# Mutating a minibinder against a Corynebacterium HD/PDEase domain-containing protein

A strand proline, forming a nonpolar patch with nearby leucines amid many charged side chains, marked the binding site on the target, an HD/PDEase domain-containing protein from Corynebacterium. The binder was a helical minibinder of 93 residues. All structures and binding changes described here were computed, not observed in experiments.

Target sequence: MTNFATHPDATIRAAHALAARAHADDVRPGPGGADEPYLRHVERVAEMVEAVGGTPDMIAAALLHDVAEDHPETWESERAGLPADVVKHVEALTKRDGEDYADFVDRAAADERSRAIKLADVRDNHGGLGNLPTDTDAERARVDKLRARYSAALERLERDSGE

Starting binder sequence: MNVDNFSPSERLRESYRIIPILAALEKAFDKLNMDDDISLAIYYIIDKIERNPGSSAKTLRNARAVIEKLLRKLKARSPAAYERLKALRDELL

A model of the two together, with the target as the first chain:
């Protein structure tokens, strides 16, 4: 696992510090059904982006990709301290008012940099579905709905990759 | 309200009232075709409460925080749905 807090690139370190502060109290389903800090999700997304040769600005944007959506007041107050290209990428990855999810995914897919980050994001969410319980019909239905949604997004994001 | 001071019966009541609010929020966001992470967050909390009614103070605190975060998001996207869900939250909690 990459240690983004001590990464050689200063933009990546700054993005990680901001993500850590913004998501300090945020959790999501983790292995074995335990709470996982939300910071771990954005770190995995950034690791995937780095692994496919993403630029430092792309890696920083991956760390920050949910800050504008989840903590808009923090984003507004902090974005001026970030490189303009990082801000541009984060805002391109933030759903706009009135935009449905399929249109947002298509917009992200239209730009290669945004597509790489969004693909990593959806892959992490899809890979984490096993962390949710499936013992009851209601639990299984919830997971099935999420799986269908993530699978459809993956198909849209992957079909332009040339695979 | 400080859920850390709730009696066992207060935690049980809180748990039963939280689930309908979260379910209504999920339905509202689903109709708006919004962020896939919203449903994941909601389902995780509903699953935890359903598995252990009268849930821990930590679980109830997290659920209340998520409700407030989602109401803020909803207000920005659909003021009419926000007013309905805020009224539901005020009625039940």
């Amino acid at each position: 696992m990459t240690n983004f807090a001590t990464h050689p690139d200063a933009t990546i370190r700054a993005a990680h510090a901001l993500a850590a502060r913004a998501h300090a109290d945020d959790v999501r389903p983790g292995p074995g059904g335990a709470d996982e800090p939300y910071l771990r999700h954005v770190e995995r997304v950034a690791e995937m982006v780095e692994a496919v040769g993403g630029t430092p600005d792309m890696i920083a944007a991956a760390l920050l990709h949910d800050v504008a959506e989840d903590h808009p007041e923090t984003w507004e107050s902090e974005r001026a301290g970030l490189p303009a290209d990082v801000v541009k990428h984060v805002e391109a990855l933030t759903k706009r008012d009135g935009e449905d999810y399929a249109d947002f995914v298509d917009r992200a897919a239209a730009d290669e940099r945004s597509r790489a980050i969004k693909l990593a994001d959806v892959r992490d969410n899809h890979g984490g579905l096993g962390n949710l319980p499936t013992d009851t019909d209601a639990e299984r239905a919830r997971v099935d709905k999420l799986r269908a949604r993530y699978s459809a997004a993956l198909e849209r994001l992957e079909r332009d990759s040339g695979e | 309200m400080n859920v850390d001071n709730f009696s066992p019966s207060e935690r049980l009541r809180e748990s039963y009232r939280i689930i309908p609010i979260l379910a209504a929020l999920e339905k509202a966001f689903d109709k708006l075709n919004m962020d896939d992470d919203i449903s994941l967050a909601i389902y995780y909390i509903i699953d935890k409460i359903e598995r252990n009614p009268g849930s821990s103070a930590k679980t109830l605190r997290n659920a209340r925080a998520v409700i407030e975060k989602l109401l803020r998001k909803l207000k920005a996207r659909s003021p009419a749905a926000y007013e309905r869900l805020k009224a539901l939250r005020d009625e039940l909690l």

At the start, the binder's second helix laid Leu40 and Tyr44 against target Pro29 and Leu132, while its first and third helices supplied salt bridges. Every mutation below was made in the binder, and each mutant was compared with the parent sequence, meaning the best design up to that point.

1. Asp37Ser + Lys48Val rendered the binder far less sticky toward the target in the prediction. Binder Asp37, in the loop before helix 2, had hydrogen-bonded to target Tyr38 and Asn125, and binder Lys48, on that helix, had paired with target Asp35. Serine has less reach and valine no charge, but the mutant could not be placed reliably and the two effects could not be separated.

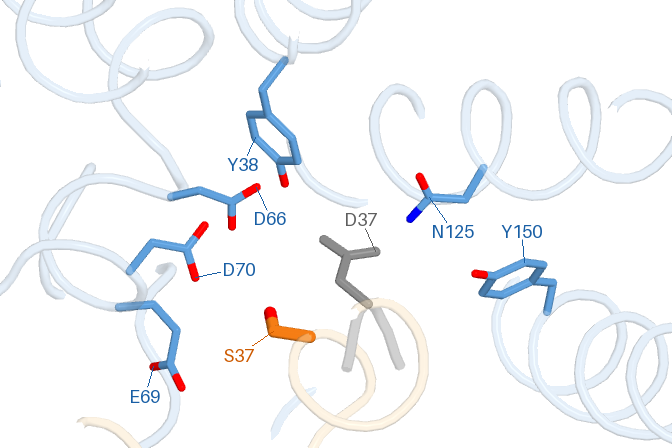
Asp37Ser overlaid on the parent pose near target Tyr38 and Asn125, with the old side chain gray, the new one orange and target residues blue. These views use one predicted model apiece and draw its polar contacts as dashes; the text counts only contacts that most of the models share.

2. Introduced into the parent sequence, Tyr44Asp produced a large loss in predicted binding. The helix 2 tyrosine had rested against target Arg28, Pro29, Asp35 and Leu132 and hydrogen-bonded along the target backbone from Gly33 to Asp35. No dependable pose remained, probably because aspartate removed the ring and brought negative charge toward target Asp35.

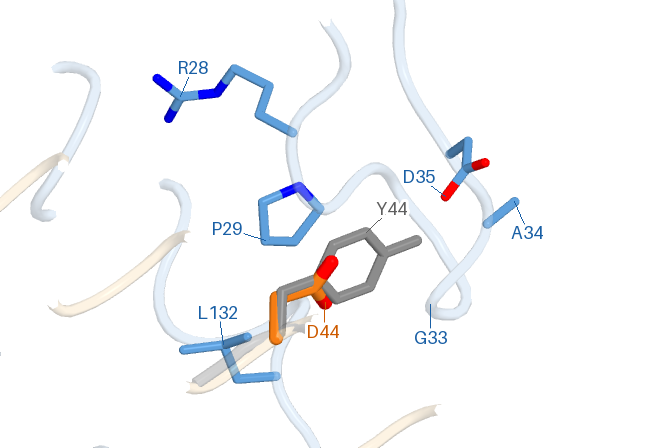
Tyr44Asp overlaid on the parent pose, with target Arg28, Pro29, Asp35 and Leu132.

3. In the Leu32Gln + Asn33Arg mutant, modelled recognition of the target was poorer than in the parent sequence. Binder position 32, on helix 1, only grazed the target with either side chain. In the loop, Arg33 still touched target Tyr101 but lost the asparagine's backbone hydrogen bonds to target Lys95 and Tyr101, a plausible though unisolated cost.

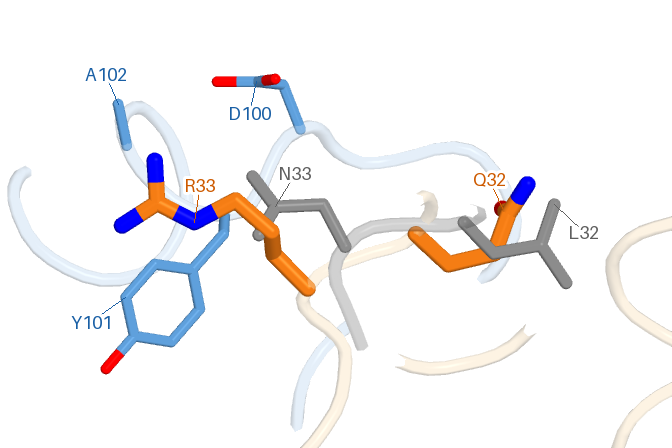
Leu32Gln + Asn33Arg beside target Asp100, Tyr101 and Ala102.

4. The binder bearing Asp36Asn was predicted to stick about as well as the parent sequence, which was retained. This loop residue stayed against target Tyr101 and Tyr150 and gained a hydrogen bond to target Arg149. Losses elsewhere, including the contact of binder Leu40 with target Pro29, may have offset that gain.

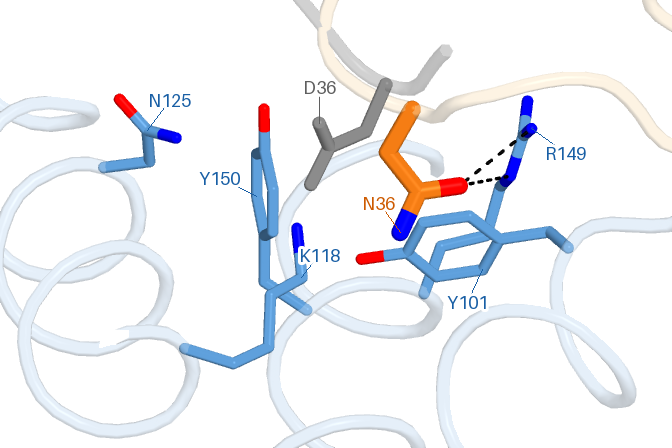
Asp36Asn among target Tyr101, Arg149 and Tyr150.

5. The Arg51Phe + Lys69Arg mutant was computed to bind far less strongly, and its position on the target was uncertain. Binder Arg51 on helix 2 had formed salt bridges with target Asp135 and Glu139, as had binder Lys69 on helix 3 with target Asp70. Only the phenylalanine removed a charge, making it the likelier, but unproven, cause.

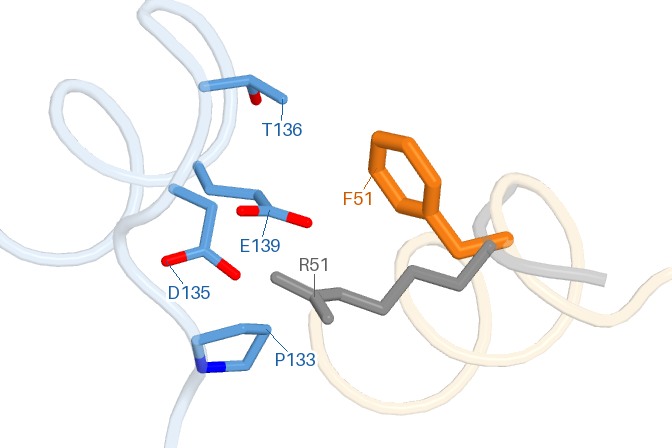
Arg51Phe overlaid on the parent pose, with target Pro133, Asp135 and Glu139.

6. In silico, the affinity of Asp37Glu + Leu40Trp improved, and this mutant became the parent sequence. The pose shifted. Binder Asp37 had lain near the like charges of target Asp66 and Asp121, whereas Glu37 paired with target Lys95. Binder Trp40 kept the leucine's contacts with target Pro29, Leu132 and Leu146 and added Arg28, Asn125 and Gly128. Relief of repulsion, broader packing or both could have helped.

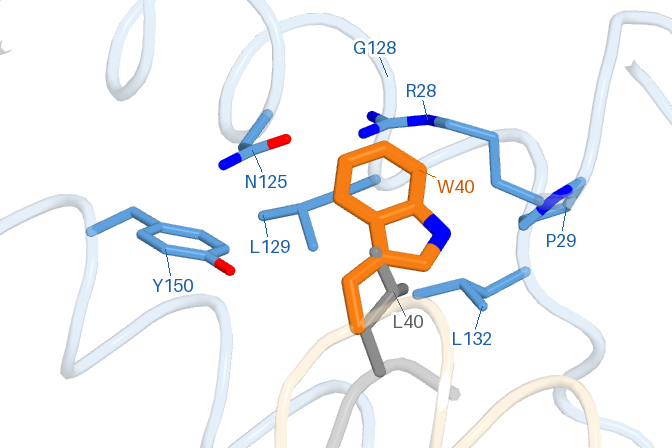
Leu40Trp among target Arg28, Pro29, Asn125, Gly128 and Leu132.

7. Asp36Ala + Lys69Gly made the modelled binder far less sticky, leaving no trustworthy pose. Binder Asp36 had leaned on target Tyr101, and binder Lys69 had paired with target Asp70. Both mutations trimmed away contacting atoms, and glycine may also have loosened helix 3.

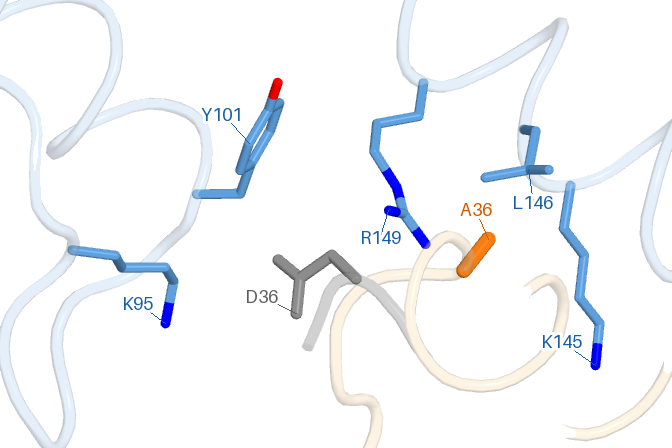
Asp36Ala overlaid on the parent pose, with target Tyr101 and Arg149.

8. Asp47Asn produced no net change in predicted binding and was not kept. On helix 2, a salt bridge to target Arg142 became a hydrogen bond, while contact with target Pro133 persisted. The neutral amide also removed a like charge near target Glu139, so lost attraction and lost repulsion may have cancelled.

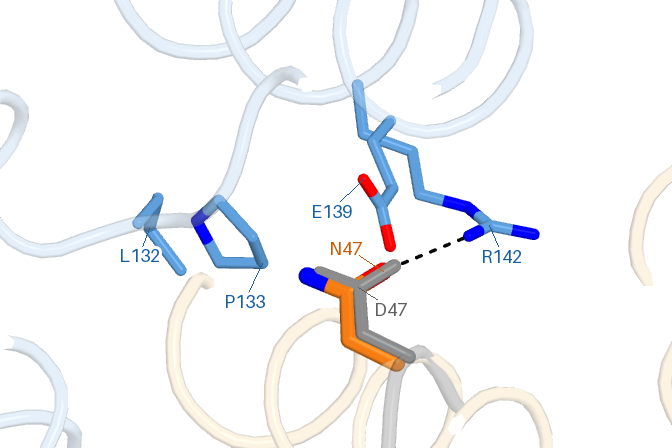
Asp47Asn beside target Pro133, Glu139 and Arg142.

9. With Arg51Lys + Arg77Tyr, computed recognition was far poorer, and the complex was poorly defined. Binder Arg77 on helix 3 had no stable target contact in this parent sequence, whereas Arg51 bridged target Asp135 and Glu139. Lysine may have been unable to span both carboxylates as arginine's broad guanidinium group had, although the tyrosine could also have contributed.

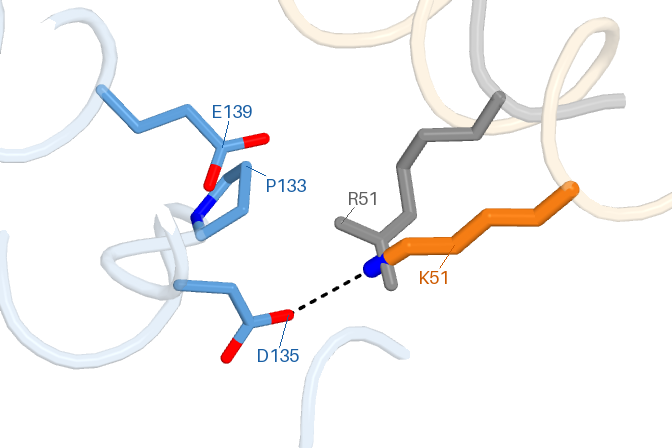
Arg51Lys near target Pro133, Asp135 and Glu139.

10. The binder bearing Glu37Asp was expected to stick better and became the parent sequence. Both acids formed a salt bridge with target Lys95, so the contacts did not explain the gain. The shorter side chain may have given up less freedom on pairing.

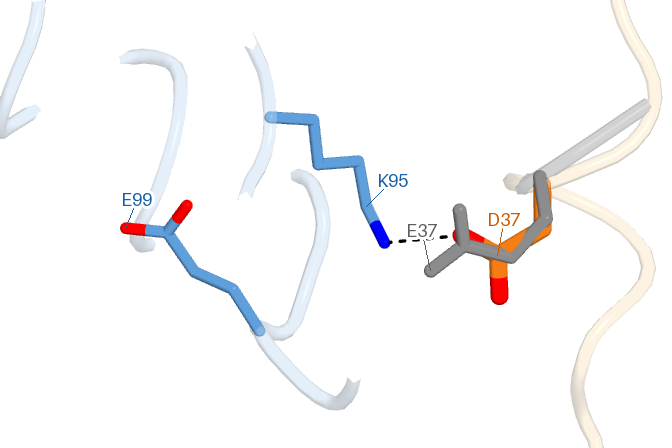
Glu37Asp near target Lys95 and Glu99.

11. The Ala41Gly + Asp47Trp mutant bound less strongly in the model. Binder Gly41 lost the alanine's contact with target Tyr38 and may have weakened helix 2. Binder Trp47 spread over target Leu132, Pro133, Glu139, Arg142 and Val143 but surrendered the salt bridge to Arg142. The extra packing apparently failed to repay the combined losses.

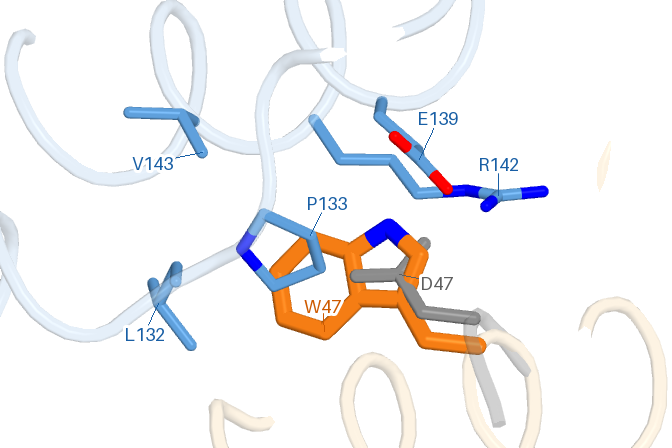
Asp47Trp with target Leu132, Pro133, Glu139, Arg142 and Val143.

12. Predicted affinity improved with Trp40Leu + Ile49Val, and both mutations were carried forward. Binder Leu40 no longer reached target Gly128 or Leu129 but held the rest of the patch, and binder Tyr44 gained packing and a backbone hydrogen bond at target Asp35. Binder position 49 on helix 2 made no lasting target contact before or after, so any effect there was presumably indirect.

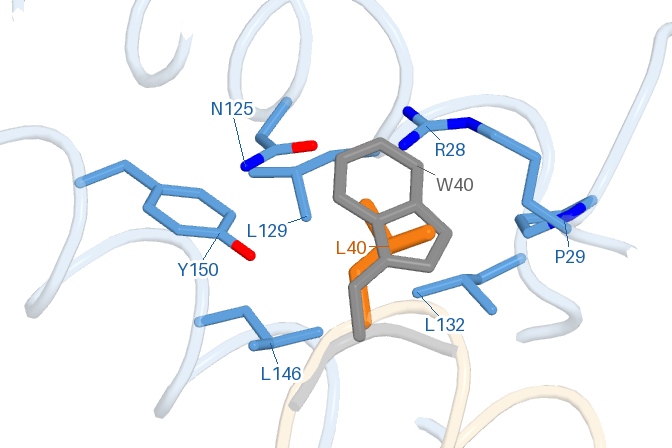
Trp40Leu among target Pro29, Leu129, Leu132, Leu146 and Tyr150.

13. Lys48Arg left the binder no more or less sticky in the calculation, and lysine was retained. Arginine preserved the salt bridge to target Asp35, suggesting that either long, positive side chain could serve.

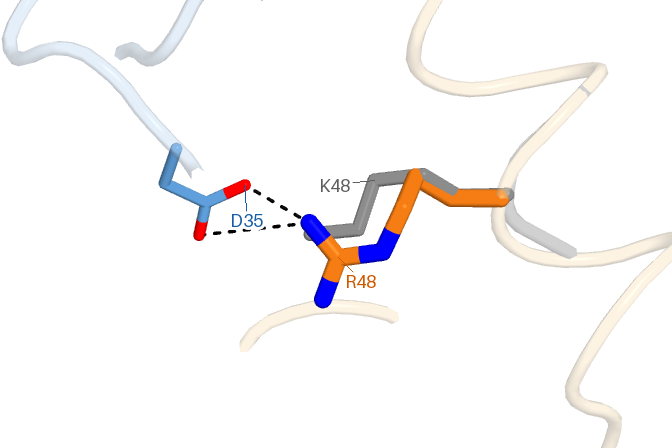
Lys48Arg beside target Asp35.

14. Introduced together, Asp36Met + Asn62Tyr produced a large loss in modelled binding. Binder Met36 lost the aspartate's salt bridge to target Arg149, while Tyr62 on helix 3 settled against target Asp26 and Val27. The pose moved, parting binder Asp35 from target Lys145 and bringing binder Asp37 near target Asp121. Poorer charge matching probably outweighed the added packing.

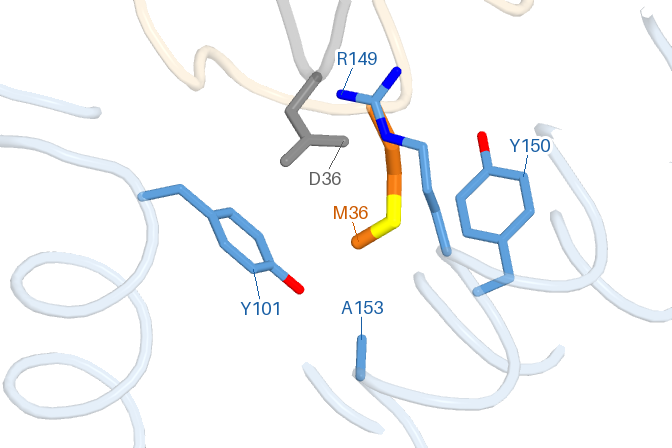
Asp36Met among target Tyr101, Arg149 and Tyr150.

15. In the Glu26Asp + Tyr43Asn mutant, predicted recognition was far poorer, with no reliable placement. Binder Glu26 on helix 1 had paired with target Arg142, and binder Tyr43 on helix 2 had covered target Arg142 and Leu146. Either shorter side chain might have fallen out of reach of that target helix.

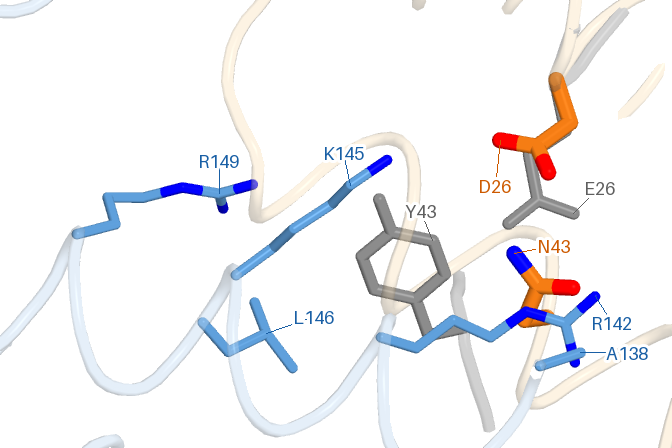
Glu26Asp + Tyr43Asn overlaid on the parent pose, with target Arg142, Lys145 and Leu146.

16. The binder bearing Ser39Leu + Leu40Asn was predicted to stick far worse and found no convincing pose. Binder Ser39 in the loop had only brushed target Leu146 and Arg149, while Leu40 occupied the nonpolar patch. Burying a polar amide there was probably costly, though crowding by the new Leu39 could not be excluded.

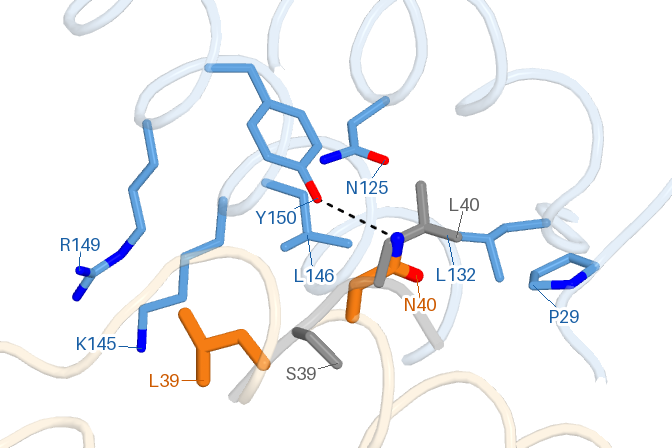
Ser39Leu + Leu40Asn with target Pro29, Leu132, Leu146 and Arg149.

17. The Leu40Phe mutant was computed to bind about as strongly as the parent sequence, so leucine stayed. The ring exchanged contact with target Asn125 for Gly128 and Leu129 and kept the leucine's other partners. The patch seemed to accept extra hydrophobic bulk without rewarding it.

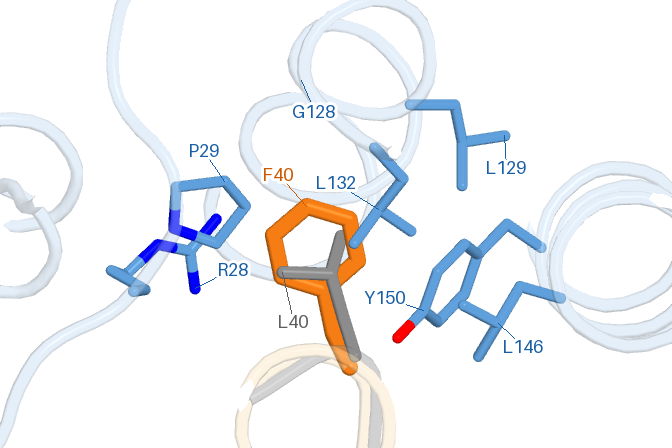
Leu40Phe among target Pro29, Gly128, Leu129, Leu132 and Leu146.

18. In silico, the affinity of Lys48Ile declined steeply, and no credible pose emerged. Isoleucine could not form the salt bridge to target Asp35. Since arginine had been tolerated and valine had been part of another large loss, this binder position appeared to need a long, positive side chain.

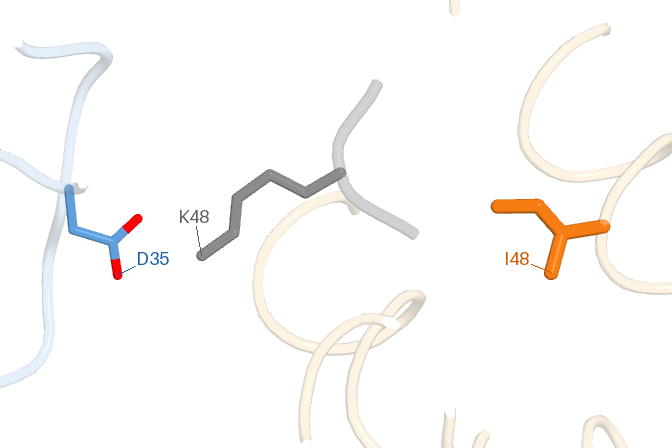
Lys48Ile overlaid on the parent pose, with target Asp35.

The best design overall was mutant 12: MNVDNFSPSERLRESYRIIPILAALEKAFDKLNMDDDISLAIYYIIDKVERNPGSSAKTLRNARAVIEKLLRKLKARSPAAYERLKALRDELL

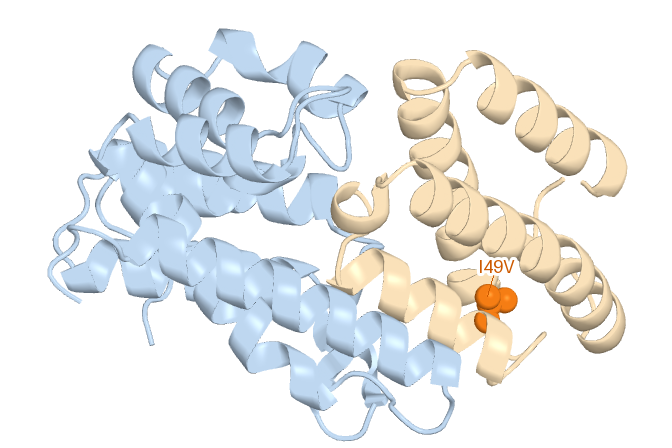
The whole final complex, with the target pale blue, the binder pale orange and the side chain that differs from the start as orange spheres.

This design had a confidently modelled interface and was predicted to bind far better than the start. Because binder positions 37 and 40 had reverted, Ile49Val was its only net mutation. That residue had no stable target contact, so its contacts explained neither the gain nor the altered interface, in which binder Glu26, Asp35, Asp36 and Asp37 paired with target Arg142, Lys145, Arg149 and Lys95, respectively.

For this target, the predictions favored an interface carried by binder helix 2: leucine or phenylalanine at 40 on the nonpolar patch, tyrosine at 44 against target Pro29 and Asp35, lysine or arginine at 48 facing that same aspartate, aspartate or asparagine at 47 beside target Arg142, and valine at 49. Paired mutations gave less direct support for keeping binder Glu26, Tyr43, Arg51 and the acidic loop, while a single mutation favored aspartate over glutamate at 37. The clearest things to avoid were aspartate at 44 and a branched, uncharged residue at 48, and the predictions more tentatively disfavored a polar residue at 40 or replacement of the arginine at 51.